User: The target is a DUF2019 domain-containing protein from Bacteroidota, possibly a single domain of it: MKKIVDIETALKMFEDASITQVESTENGNYKVGNKNYEKVINAASFLKSQNSIESLFQLLDHQHKGPRLWSACYILHLDEKKAIKVLKEISKQAGIIGSTAEITLDEWKKGNLTFL

The starting binder is this nanobody: EVQLVESGGGLVQAGDSLRLSCTASGRTSGFHLFAWFRQAPGKEREFVSVINWDSDSADYADSVRGRFSISADSAKNTVYLQMNSLKPEDTAVYYCAVIMMHERDDNSQVIWKEHWGQGTQVTVSS

A model of the two together, with the target as the first chain:
Amino acid sequence: MKKIVDIETALKMFEDASITQVESTENGNYKVGNKNYEKVINAASFLKSQNSIESLFQLLDHQHKGPRLWSACYILHLDEKKAIKVLKEISKQAGIIGSTAEITLDEWKKGNLTFL
Amino acid sequence: EVQLVESGGGLVQAGDSLRLSCTASGRTSGFHLFAWFRQAPGKEREFVSVINWDSDSADYADSVRGRFSISADSAKNTVYLQMNSLKPEDTAVYYCAVIMMHERDDNSQVIWKEHWGQGTQVTVSS
């Protein structure tokens, strides 16, 4: 999928790339992980360009932690309480993805995060 | 940008200890997480340990918990993995990784990007 042309396509790319990014990172497959993180960013940028970043709210309760993690990152500026709750839940998991949620919360508290 | 170099691997006997080092160069600021992974021949790479660069909070895979210890020396831009009570099952190439914020050339933010070293061999004979 070379171009994002509508909101539905952007949401699906965000979802699929979030899953792949997280699974690749947990297995140390960093090339795939980094590639899919680029797709997450591109999908989020498209949603913002369409004044539709709020559509990411529907991913906060996804069954997979990938869409939950990355949607929460973008939701921090929209609904801090919901985003923090999701990030805290993920941060309880052992390993690198839980640690990623932890540093996201830490940097948010410091005022260092800017999404989009 | 950032380059990671692992060192300290080698051949040891079961029950021995080794200390691995991972030194970062190039970009030397903005680190958030350092992690160790390992890959035995014919197996998938697996998580070993992670440390939060700022808080020193650490976590471990169950297979190494209580035997391995991760630590950071921010003055040297170095992360260590102290490996005690080594077993033949610990034989692997050990990789260091760092997670940090990265800004793309078009000023789009990449929040968390992974950078990896080339690995160091650890061999534990029985």

How does it sit?

Model: All structures and outcomes here are computed, not measured. Numbering is sequential along each chain, without an antibody scheme.

The binder's CDR1 and CDR2 lie along the target stretch from A94 to K110. CDR3 reaches target T25, Y30, Y37, E38 and W70, while framework residues F37, R45 and W116 gather around target G28.

User: What does I111->D do in the binder's CDR3?

Model: I111 rests against target Y37. With aspartate, predicted affinity is higher, and this design becomes the template for further changes. D111 sits near target E38, a like charge, which cannot explain the gain. The benefit may come from its neighbours: binder V110 gains a backbone hydrogen bond to target Y37, and binder Q109 reaches target L116.

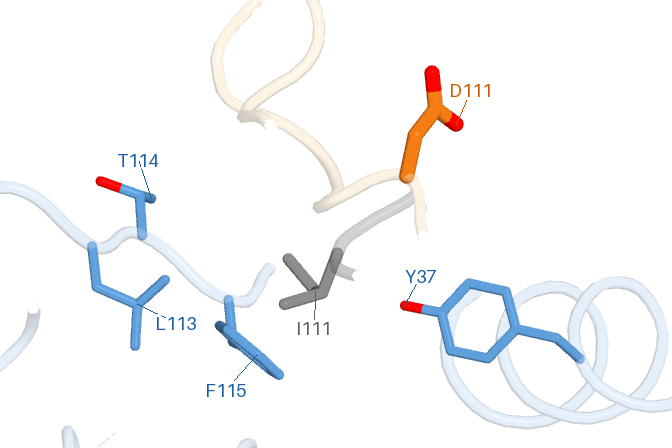
I111->D is shown with the old side chain gray, the new one orange, and target Y37, L113, T114 and F115 blue. In every panel, a dashed line is a polar contact in that particular model; the text counts only contacts that most of the models share.

User: And V110->N next door?

Model: Besides that backbone bond, V110 touches target F115. Predicted affinity is about the same, so the template stays. N110 keeps the bond, meets target L113 and hydrogen-bonds to the backbone of target T114, apparently an even trade.

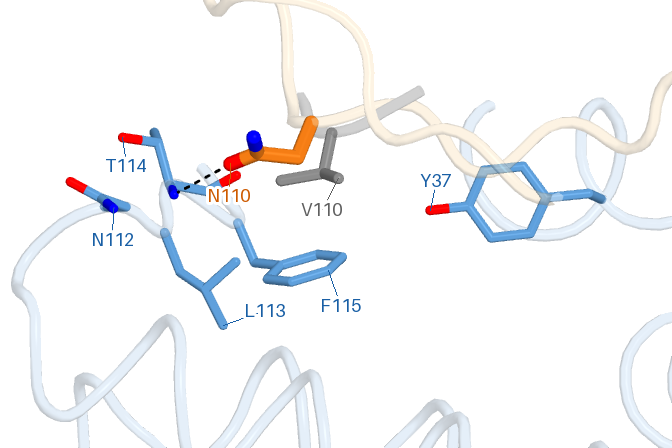
V110->N appears with target Y37 and N112 to F115.

User: What about D111->Q?

Model: D111 lies near target E38. This design is predicted to bind much more weakly. Q111 leans on target Y37, while binder Q109 loses target I41 and L116, and binder R45 loses its hydrogen bond to target G28. Glutamine may unsettle the wider interface.

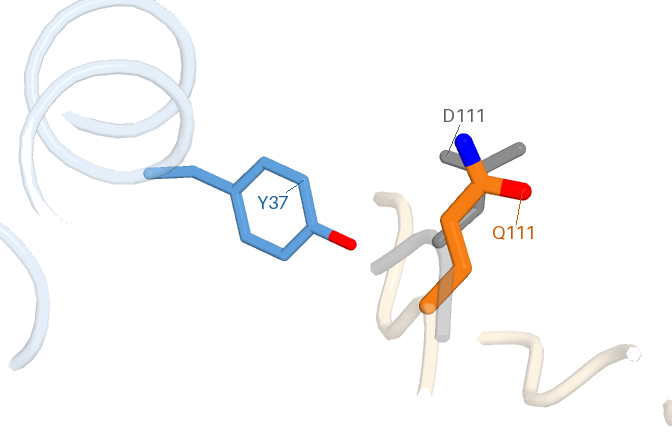
D111->Q is drawn beside target Y37.

User: And D111->H?

Model: This replaces the same aspartate near target E38, and predicted affinity is lower. H111 contacts target Y37, and the loop's contacts with target Q21, F115 and L116 go. Isoleucine, glutamine and histidine all lean on that tyrosine and all trail aspartate, suggesting that the loop sits better without this contact.

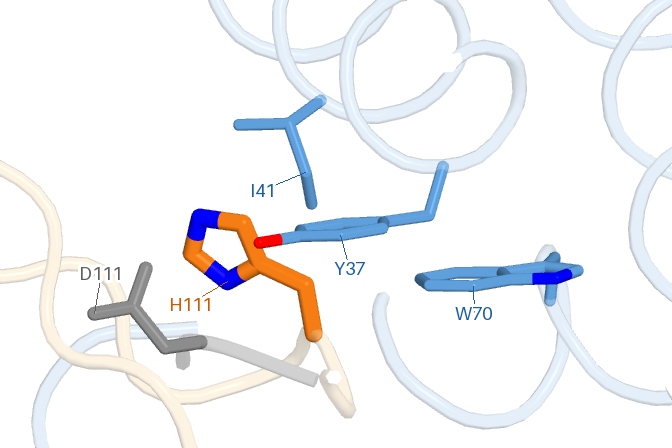
D111->H is shown with target Y37, I41 and W70.

User: How does S57->R in CDR2 fare?

Model: S57 hydrogen-bonds to target E102. The design is predicted to bind more tightly and becomes the template, keeping D111. R57 lies against that glutamate and forms a salt bridge with it, so charge pairing is the likely benefit.

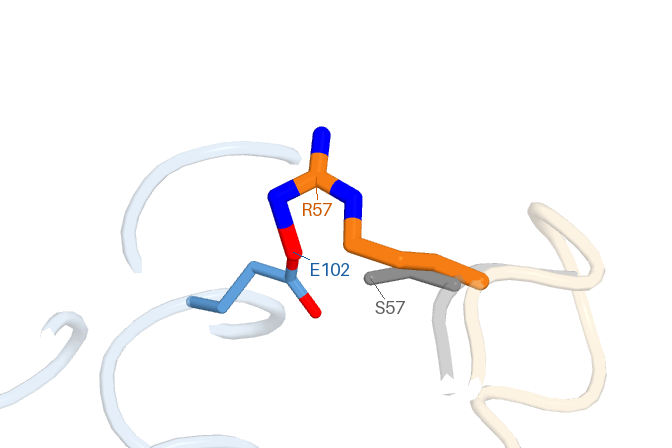
S57->R appears beside target E102.

User: What happens with E114->H in CDR3?

Model: E114 touches target T25 and Y30, hydrogen-bonding to the threonine and, through its backbone, to target N34. Predicted affinity is lower with histidine. It still touches the threonine but makes neither bond, probably loosening this end of the loop.

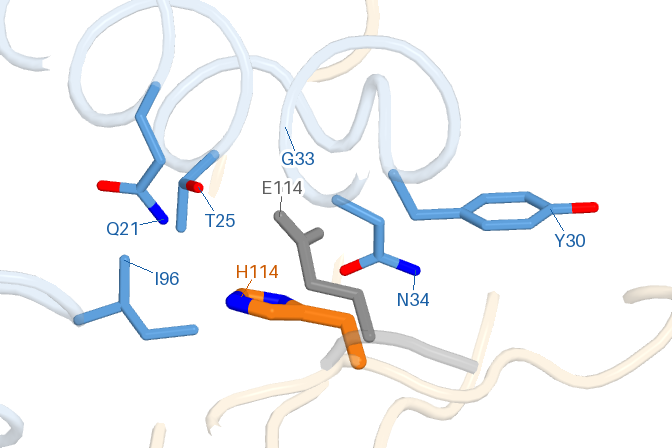
E114->H is drawn among target residues including T25, Y30 and N34.

User: What of I99->R, at the start of CDR3?

Model: I99 makes a hydrophobic contact with target I96. Predicted affinity is far lower. R99 hydrogen-bonds to target T100 instead, which probably cannot repay losing that contact and placing a charge in a nonpolar spot.

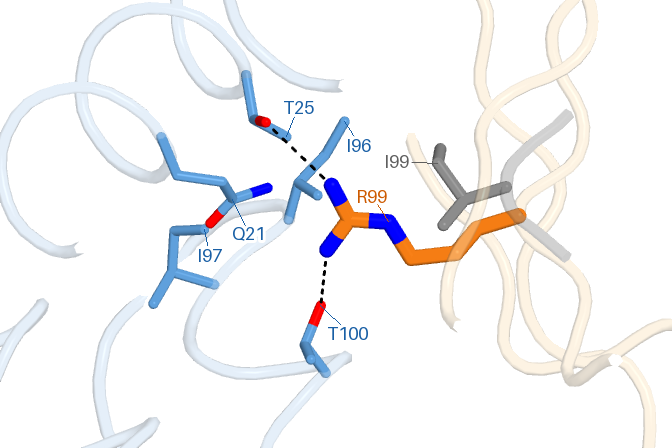
I99->R is shown with target residues including I96, I97 and T100.

User: And R57->Y?

Model: R57 forms the salt bridge with target E102. The tyrosine design is predicted to bind more weakly. Y57 still lies against the glutamate, which suggests that the positive charge matters beyond simple contact.

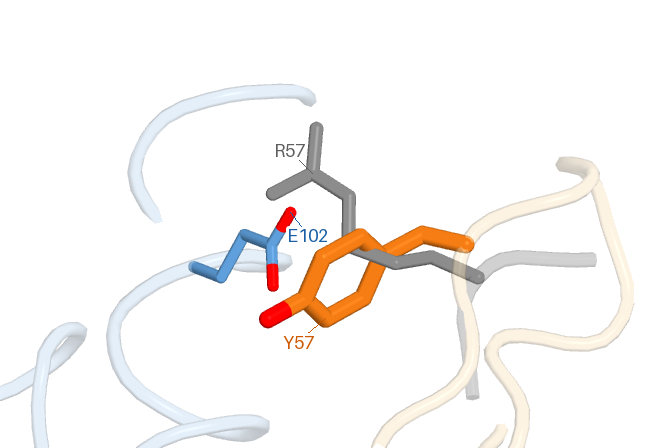
R57->Y appears next to target E102.

User: What does D54->G do in CDR2?

Model: D54 sits near target E107, another negative charge. Predicted affinity is essentially unchanged, and the template keeps D54. Glycine makes no lasting contact, while binder N52 settles against target I103. Any repulsion relieved seems to be minor.

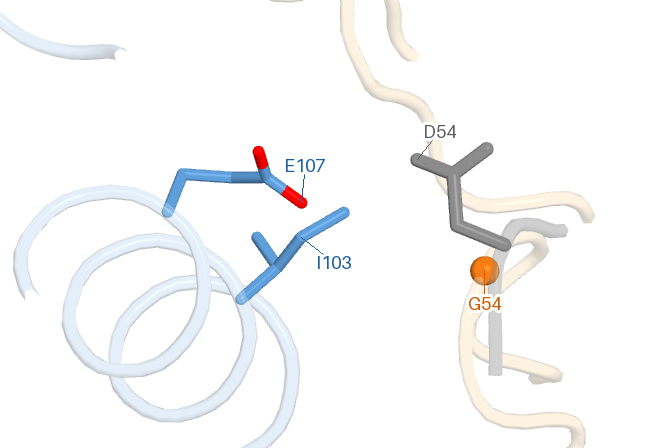
D54->G is drawn with target I103 and E107.

User: How about S108->G in CDR3?

Model: S108 only grazes target L116. The design is predicted to bind far more weakly. G108 just brushes target T114, and binder Q109 loses its hydrogen bonds to target S45 and the backbone of target I41. Glycine's flexibility may disturb the loop shape that positions its neighbour.

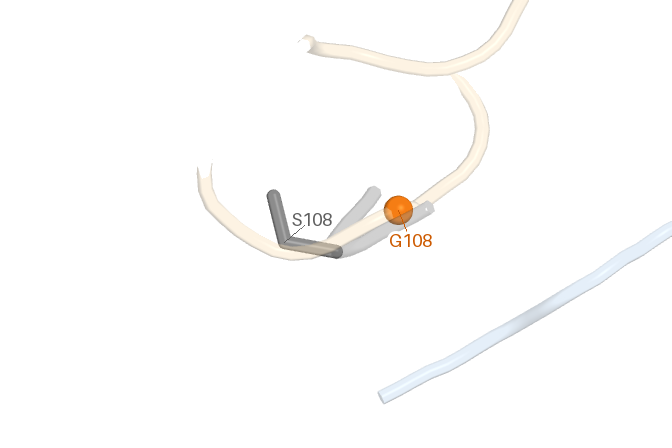
S108->G is shown with no target residue near enough to draw.

User: And N52->V in CDR2?

Model: N52 has only glancing contact with target E102, I103 and D106. With valine, predicted affinity is lower. V52 rests against target I103, and binder D54 is no longer close to target E107. These contacts do not explain the loss.

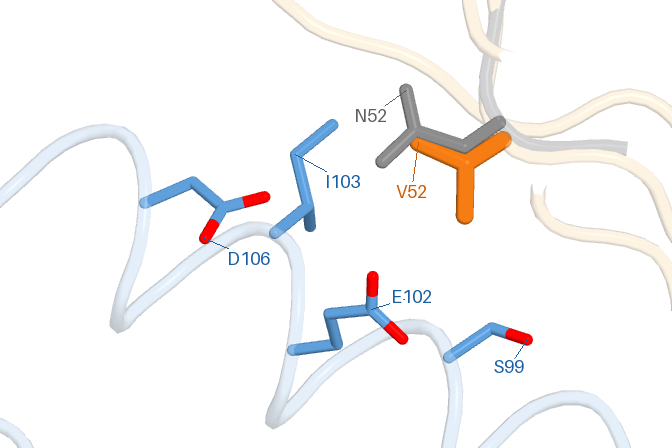
N52->V appears with target S99, E102, I103 and D106.

User: What follows from R104->L in CDR3?

Model: R104 forms a salt bridge with target E38. This design is predicted to bind more weakly. Leucine finds no stable partner, and binder Q109 loses hydrogen bonds to target I41 and Y74. The bridge may help hold the loop in place.

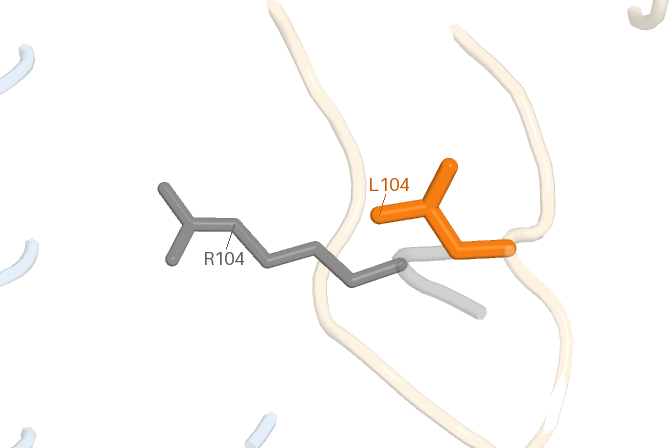
R104->L is shown with the old binder laid onto the new pose and no target residue within drawing range.

User: What about V110->F?

Model: V110 now touches target L113 and F115, with its backbone bonded to target Y37. Predicted affinity is lower. F110 contacts target N112 and L113 but loses the backbone bond, perhaps because the ring settles in a way that displaces the main chain.

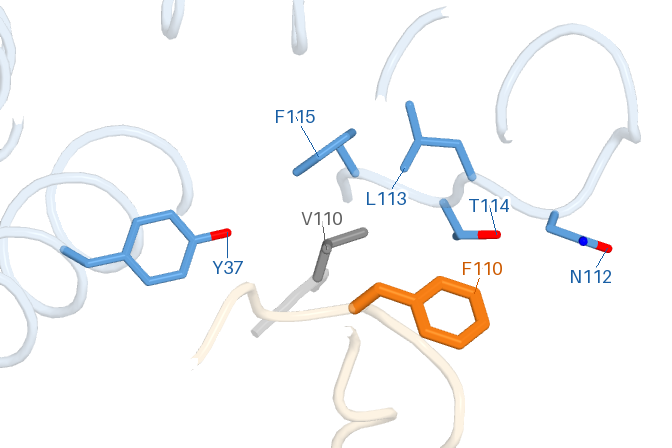
V110->F is drawn with target Y37 and N112 to F115.

User: And V110->Y?

Model: This replaces the same valine beside target Y37, L113 and F115. Predicted affinity holds about level, so the template stays. Y110 preserves those contacts and adds a hydrogen bond to the backbone of target N112. Size alone therefore seems unimportant: valine, asparagine and tyrosine all keep the backbone bond that phenylalanine loses.

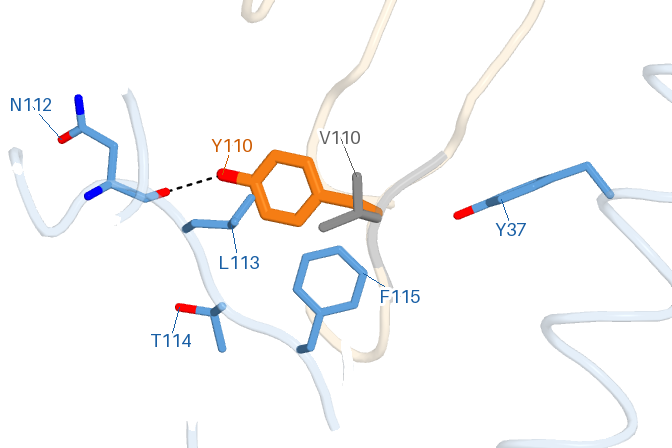
V110->Y appears alongside target Y37 and N112 to F115.

User: How does E114->P fare?

Model: E114 engages target T25, Y30 and N34. With proline, the design is predicted to bind more weakly. P114 only skims target N34, and the binder shifts on the target. Proline has neither a polar side chain nor a backbone NH, so, as with histidine, lost hydrogen bonds are the likely cost.

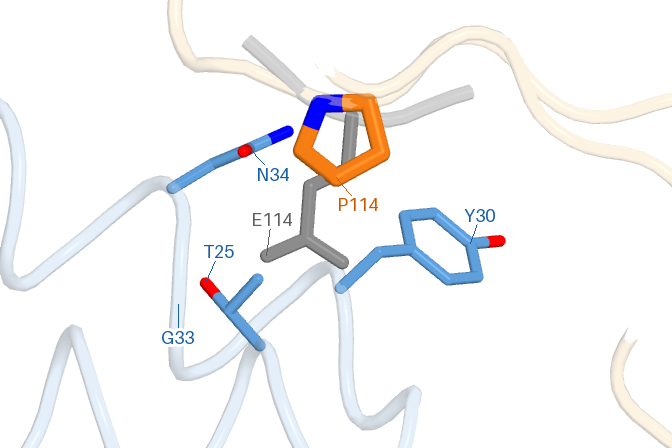
E114->P is shown with target T25, Y30, G33 and N34.

User: And R104->Y?

Model: R104 pairs with target E38. Predicted affinity is lower with tyrosine, which makes no persistent contact. Binder Q109 again loses hydrogen bonds to target I41 and Y74, supporting the idea that the salt bridge steadies the loop.

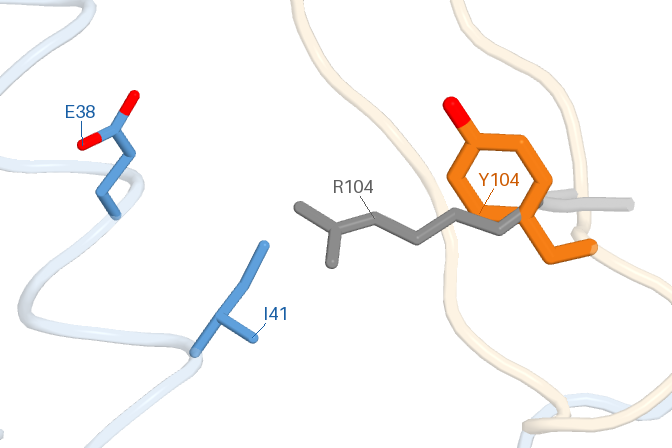
R104->Y is drawn with target E38 and I41.

User: Which design is best overall?

Model: The template carrying I111->D and S57->R is predicted to bind more tightly than the start, with moderate confidence in its modelled interface. Its sequence is: EVQLVESGGGLVQAGDSLRLSCTASGRTSGFHLFAWFRQAPGKEREFVSVINWDSDRADYADSVRGRFSISADSAKNTVYLQMNSLKPEDTAVYYCAVIMMHERDDNSQVDWKEHWGQGTQVTVSS

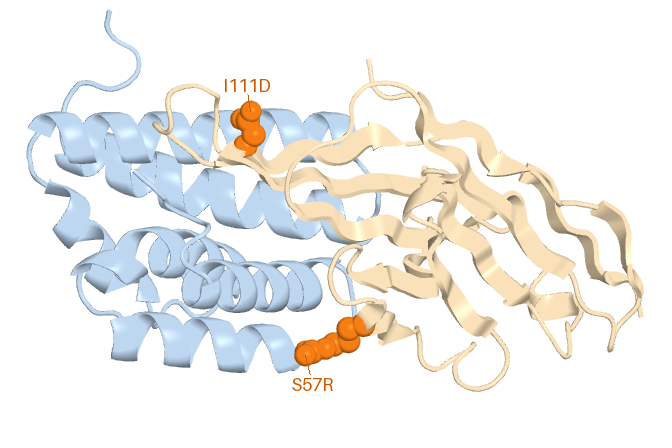
The whole complex shows the target pale blue and the binder pale orange, with binder R57 and D111 as orange spheres.

User: What does this target want from a binder?

Model: The predictions favor arginines at binder positions 57 and 104, facing target E102 and E38, and a hydrophobic side chain at binder 99 against target I96. They favor glutamate at binder 114 for its hydrogen bonds, and aspartate at binder 111 despite the nearby like charge. Binder 110 tolerates varied side chains where its backbone bond to target Y37 survives.

Binder F31, F37, F47, W112 and W116 supply aromatic contacts, and binder Q109 supplies hydrogen bonds, though no change tests these directly. The predictions argue most strongly against arginine at binder 99, glycine at 108 and glutamine at 111, and also against valine at 52, phenylalanine at 110 and giving up either salt bridge.